# Shaping a minibinder against a DUF1573 protein

Our target is a DUF1573 domain-containing protein from Cytophagales.

Target sequence: MKSLKGTALIMLIALLIGSGFTNHKKTKQPLHIQIKTILKARELWVNLTFSNQSKQPIYLNKLDIGMSPRLMNKLFLVKEGGQEIAYTGVMVKRRTPTLEDFVLLEPGKSVKTSIRLDQSYAFKPGKHRYIIQYSHYHGSPNDESILNEFTSNPYSFSFSAVPK

Starting binder: MEGLSPEERAALRKRLVKEFRKRADELSDRGLYDELEAAAYEFEAEYPDLKEPARRIVLNLPGGQEELRRKFAL

Predicted starting complex, target first:
Amino acid sequence: MKSLKGTALIMLIALLIGSGFTNHKKTKQPLHIQIKTILKARELWVNLTFSNQSKQPIYLNKLDIGMSPRLMNKLFLVKEGGQEIAYTGVMVKRRTPTLEDFVLLEPGKSVKTSIRLDQSYAFKPGKHRYIIQYSHYHGSPNDESILNEFTSNPYSFSFSAVPK
Amino acid sequence: MEGLSPEERAALRKRLVKEFRKRADELSDRGLYDELEAAAYEFEAEYPDLKEPARRIVLNLPGGQEELRRKFAL
């Protein structure tokens, strides 16, 4: 009985990664998240597009969608060969949120952000191949009991970090 | 939360998390990190369906973040 849950979880993860589709559900998450990397000189950047595909407005905390010059908390799962690359960036302390911390994304609308990745993860010198996925919980400005996890498709890329 | 209308359940959930936030903030401000961890476990045990909101609050506060991450498998 317990092995059935473990097997199902592994299959769900594999299907999610391989298909770019969450295999937990036929019901799609209301926020579609596109992710890609861009190399600007020697800087590795992530471009995100958050699209509200539901009929309800969605509040998005600015720091949780990369609306800042650098990462202020862990937003991405980054792996090399199945092994997680550690997040090494700052983790901003947050108290009770206020409405000004959020953007309101109306139905059918999108918001795009771009944020530097290479200084916040333990990327290796020399050419390595990685997979990145956005995954983070999103709340409501007025009710912290409301919490939804939103994920992107995985995205594969190569990068050569500069030795320190 | 049994026996409540959907509206009453939502209001109760909102109030419980708001009260937890206040307690967590106070404990963190006073450097009472063991007490913060205990408060989080007590809240989760009492209200399992509110565990993710509570964990998000704790992980974004000073004190125990590293230890709580390990214990919450985050």

Every structure and effect on binding here is a computed prediction, presumably a sensible guess, but never a measurement.

## 1. Positions 21 and 69

We begin with R to F at position 21 and R to K at position 69. In the binder's first helix, R21 forms a salt bridge with target E144, hydrogen-bonds to the backbone of R94, and rests against R95 and T96. In its fourth helix, R69 touches target M91.

The variant scores far below the starting design and has no reliable placement on the target. Phenylalanine cannot reproduce arginine's polar contacts, which is the likelier cause, though either mutation may contribute.

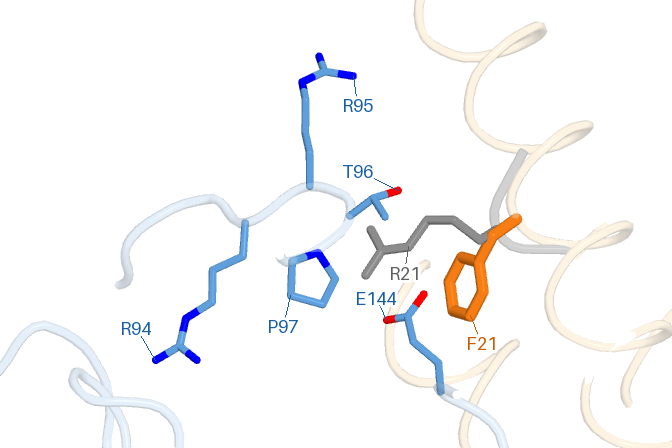
R to F at position 21, with the old side chain gray, the new one orange, and target R94, R95, T96, P97 and E144 blue. In every panel, a dashed line is a polar contact in that particular model; the text goes by what most predictions agree on, which may be fewer bonds.

## 2. Positions 21 and 25

Our template, the best design so far, is still the original. Now take R to I at position 21, with D to S at position 25, whose aspartate only grazes target R95 and T96.

The modelled interface deteriorates sharply, leaving the docking uncertain. Both hydrophobic replacements for R21 give up its salt bridge, a plausible shared cause.

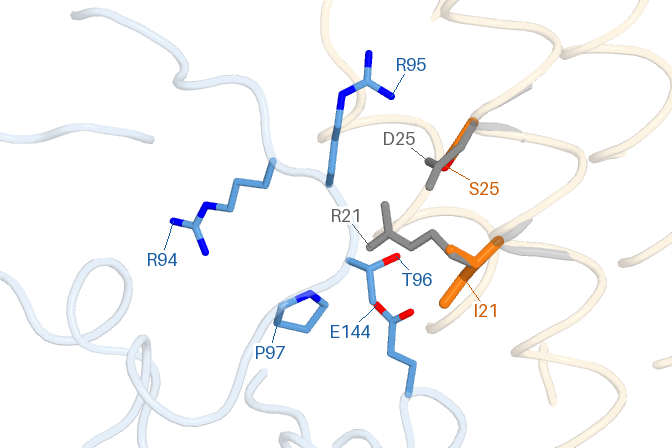
R to I at position 21 and D to S at position 25, beside target R94 through P97 and E144.

## 3. Positions 25 and 60

Next come D to E at position 25 and N to Q at position 60. N60, in the binder's third helix, lies against target R94, and their backbones share a hydrogen bond.

This ranks far lower, without a dependable binding arrangement. Each side chain grows by just one carbon, so perhaps space is tight, but we cannot say at which position.

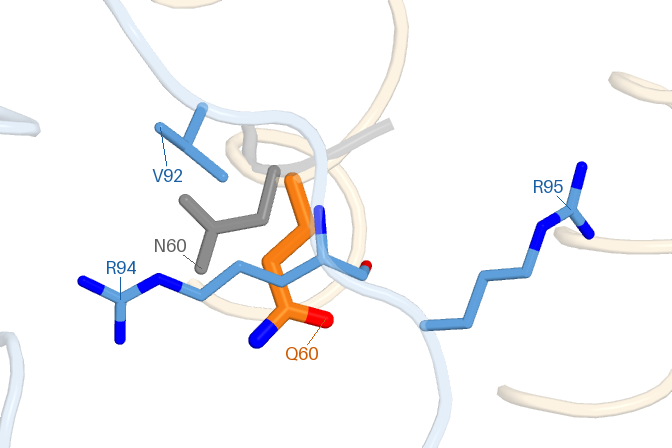
N to Q at position 60, with target V92, R94 and R95.

## 4. Positions 17 and 69

Consider V to I at position 17 and R to N at position 69. V17, in the first helix, sits against target E144 and S145, while R69 meets target M91.

The pair is predicted to be tolerated, with no gain, so the template stays. The binder shifts, I17 keeps valine's partners, and N69 has no lasting contact. Apparently a similar branched side chain fits at 17, and the contact from 69 is dispensable.

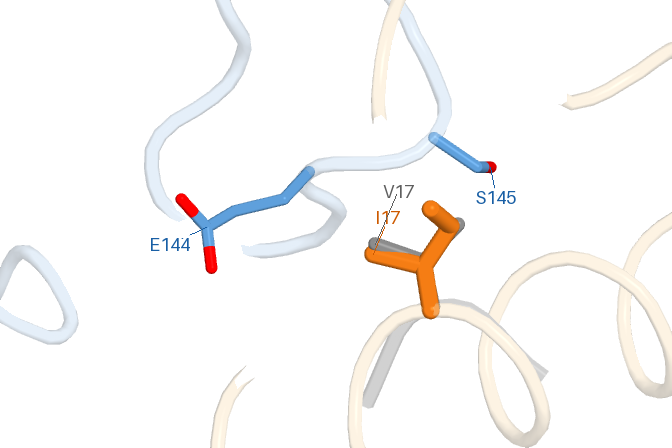
V to I at position 17, with target E144 and S145.

## 5. Position 25

Here is a single mutation, D to R at position 25, on the fringe of target R95 and T96.

It is predicted to be severely damaging, and no clear complex emerges. A long, positive side chain may crowd this loop and repel target R95.

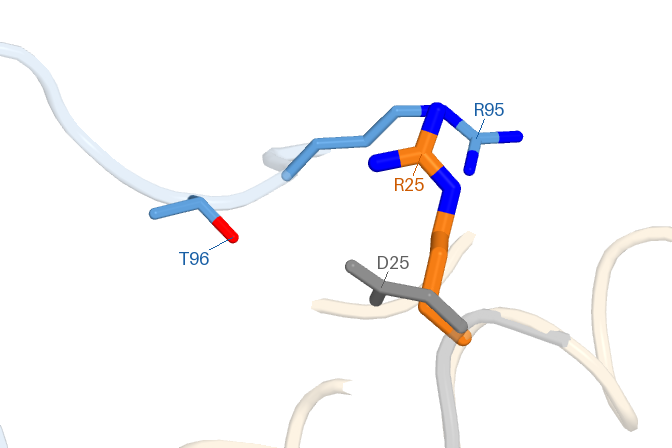
D to R at position 25, near target R95 and T96.

## 6. Positions 13 and 56

Now we have R to L at position 13 and R to A at position 56. R13 hardly reaches target S145. R56, in the third helix, forms a salt bridge with target D64, hydrogen-bonds to the Y137 backbone, and leans on Y137 and L147. It also sits near the target's positively charged R94.

The variant ranks far below the template, its placement unresolved. Alanine probably leaves too little to cover that patch, although position 13 could matter too.

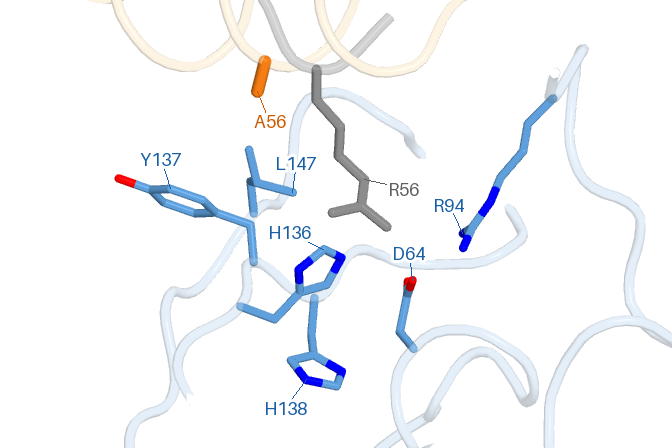
R to A at position 56, among target D64, R94, Y137 and L147.

## 7. Positions 14 and 29

What about K to T at position 14 with D to S at position 29? Both are in the first helix, where K14 touches target D143 and D29 forms a salt bridge with target R95.

The modelled interface deteriorates badly, and the binder finds no convincing position. Losing charges that complement the target could explain it.

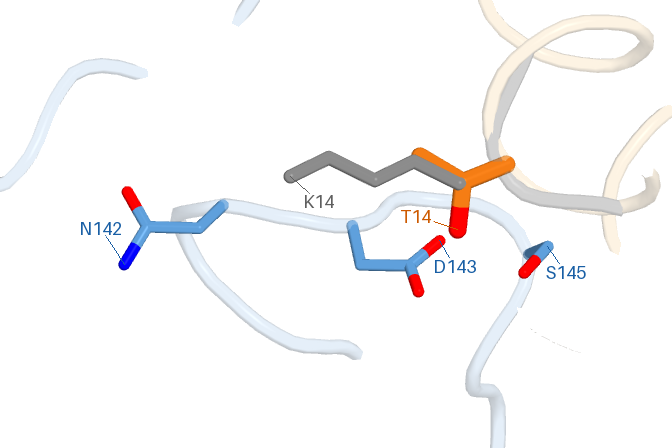
K to T at position 14, with target N142, D143 and S145.

## 8. Positions 56 and 65

This variant combines R to H at position 56 with Q to Y at position 65. Recall that R56 contacts target D64, Y137 and L147. Q65, in a binder loop, has no regular partner.

It scores far above the template and takes its place. The binder repositions, H56 rests on target L147, and Y65 remains unengaged. Binder D25 gains a hydrogen bond to target T96, while R21 leaves target R95. Histidine may preserve packing that alanine cannot, while easing repulsion from target R94, but the two mutations are not separated.

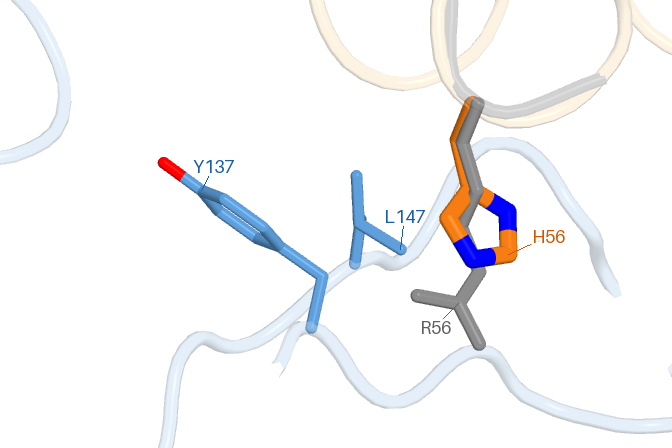
R to H at position 56, with target Y137 and L147.

## 9. Positions 55 and 66

Carrying H56 and Y65 forward, we try R to Y at position 55 and E to N at position 66. R55, in the third helix, touches target L12, and E66, in the fourth, forms a salt bridge with target K93.

The ranking hardly moves, and we keep the template. Neither new residue holds a contact, but the binder shifts so that its L59 makes a backbone hydrogen bond with target K93 and its F72 meets target Y137. These gains may offset the losses.

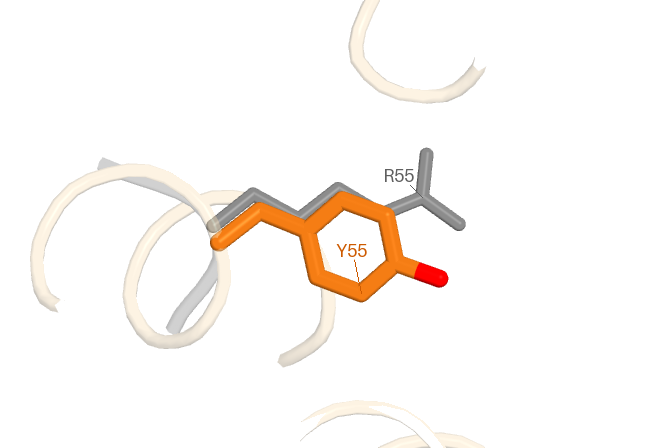
R to Y at position 55, with no target residue close enough to draw.

## 10. Positions 38 and 55

R to Y at position 55 returns, now with A to R at position 38, a second-helix site without a consistent target contact.

This scores about level with the template and is not retained. Neither replacement engages the target steadily. In the shifted complex, binder F72 reaches target Y137 and L147, perhaps compensating for the lost contact with target L12.

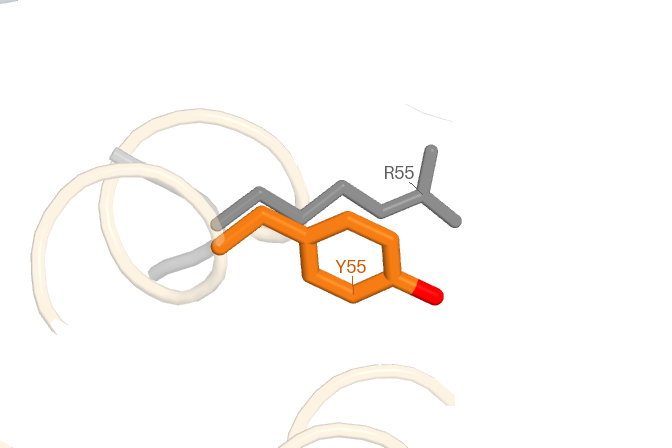
R to Y at position 55, without nearby target residues.

## 11. Positions 17 and 61

Next are V to L at position 17 and L to F at position 61. V17 adjoins target E144 and S145, and L61, in the third helix, lies against target R95.

Together they are predicted to be highly damaging, with no trustworthy docking. Since isoleucine is tolerated at 17, size alone there is a poor explanation. Leucine's different branching or the ring at 61 may be the obstacle.

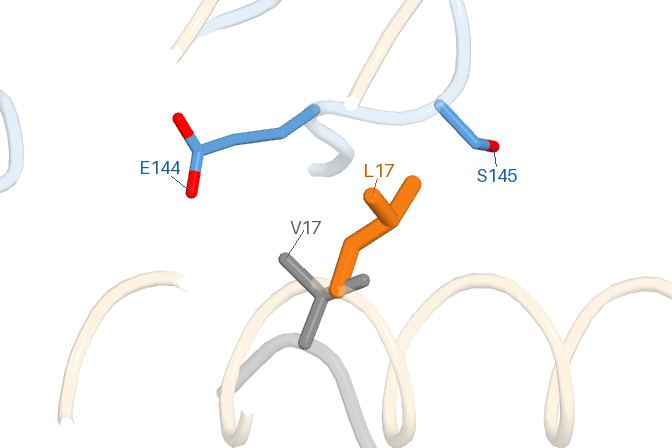
V to L at position 17, beside target E144 and S145.

## 12. Position 62

Take P to W at position 62 by itself. This proline, at the end of the third helix, touches target K93.

The modelled interface improves, giving us a new template. W62 has no persistent target contact, but the binder moves and its S28 gains a hydrogen bond to target K93. The benefit may come from removing proline and letting the binder settle differently.

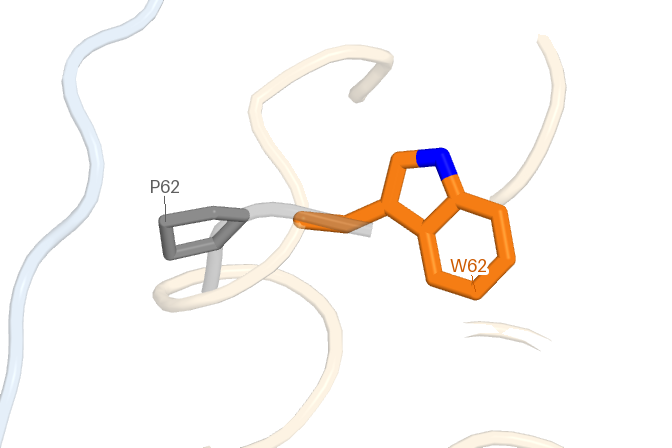
P to W at position 62, with no target residue in drawing range.

## 13. Positions 9 and 12

In the binder's first helix, we make R to L at position 9 and L to R at position 12. Neither original residue holds on to the target.

The predicted effect is neutral, so the template stands. The new residues also stay off the interface, and a salt bridge appearing between binder D25 and target R95 brings no evident advantage.

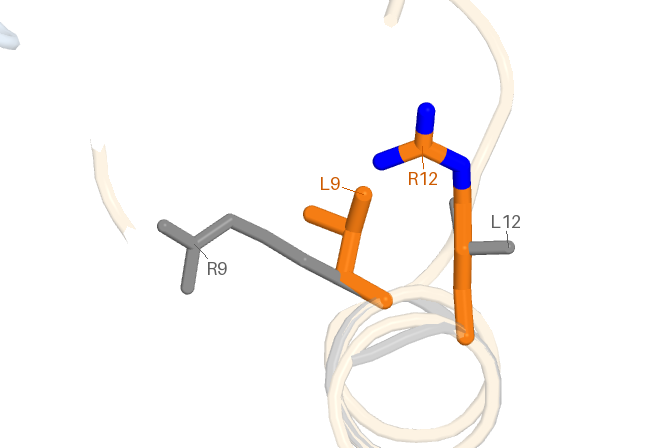
R to L at position 9 and L to R at position 12, with no target residues nearby.

## 14. Positions 25 and 62

Now pair D to S at position 25 with W to A at position 62. D25 hydrogen-bonds to target T96, including its backbone, while W62 lacks a steady partner.

The variant ranks higher and becomes the template. S25 still bonds to target T96, and A62 stays clear. As the binder shifts, its G64 forms a backbone-to-backbone hydrogen bond with target M91, while its D29 and L61 lose hold of target R95.

Smaller side chains may permit this fit, though neither mutation earns the credit alone. Tryptophan is evidently unnecessary, and the setback in variant 2 now looks more attributable to losing R21.

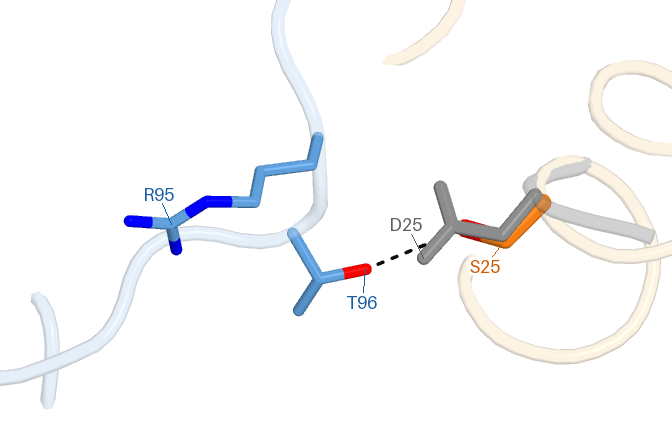
D to S at position 25, with target R95 and T96.

## 15. Positions 17 and 64

With S25 and A62 in place, consider V to S at position 17 and G to M at position 64. V17 contacts target E144 and S145, and the loop residue G64 bonds to target M91.

This scores far below the template, with no settled placement. Serine may provide too little packing, or the loop may need glycine's flexibility.

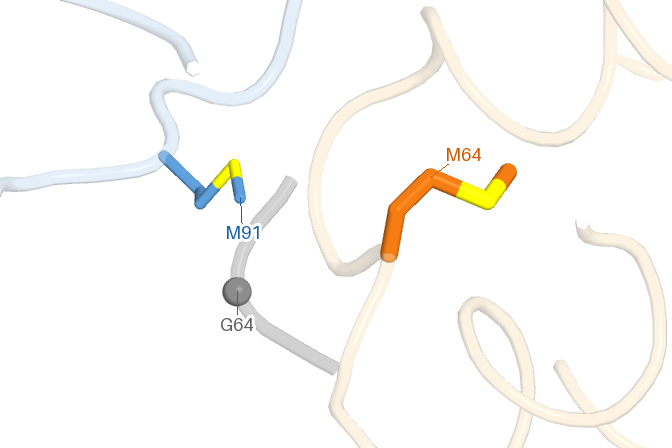
G to M at position 64, beside target M91.

## 16. Positions 33 and 63

Here we have Y to W at position 33 and G to L at position 63. Y33, in the second helix, hydrogen-bonds to target K93, and G63, in the loop, skims target M91, V92 and K93.

The variant ranks lower and is set aside. The binder shifts, its L63 meets target N73, M91 and V92, and its D29 forms a salt bridge with target K93. However, W33 has no stable contact, and binder G64 loses its backbone bond. The new contacts seemingly fail to repay the lost hydrogen bonds.

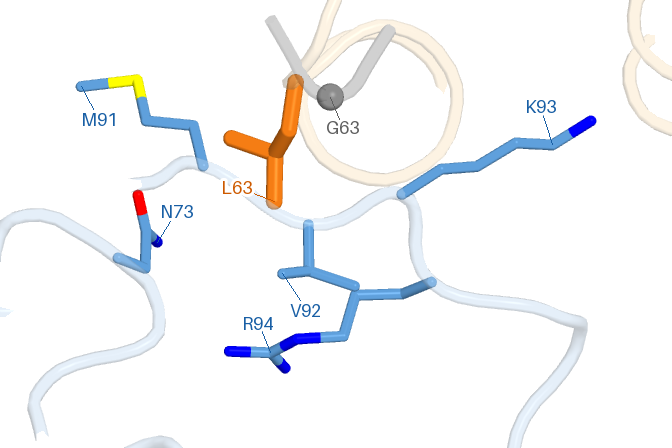
G to L at position 63, with target N73 and M91 through R94.

## What this target wants

The best design is variant 14, which carries S25, H56, A62 and Y65. It ranks far above the start, and its interface is predicted with confidence.

Final binder: MEGLSPEERAALRKRLVKEFRKRASELSDRGLYDELEAAAYEFEAEYPDLKEPARHIVLNLAGGYEELRRKFAL

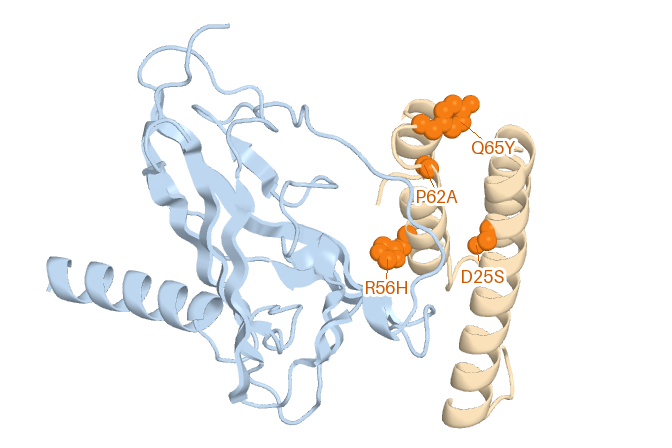
The final complex, with the target pale blue, the binder pale orange, and side chains that differ from the start as orange spheres.

So what do the predictions favor? At the target's acidic loop, D143 to S145, they favor positive binder residues at 14 and 21 and a compact, branched valine or isoleucine at 17. Binder P53 and I57 also pack here, though neither is varied.

Along the target's basic loop, M91 to T96, they favor hydrogen bonds, supplied by binder S25, S28 and Y33 and the backbones of N60 and G64. Against target L147, histidine at 56 is the preferred option, with the caveat that it arrives alongside Y65. At 62, both alanine and tryptophan appear in designs that outrank those with proline.

The clearest thing to avoid is arginine at 25. The paired mutations also caution against hydrophobic replacements at 21, alanine at 56, leucine or serine at 17, and added bulk at 60, 61, 63 or 64, where the binder runs close to the target's backbone.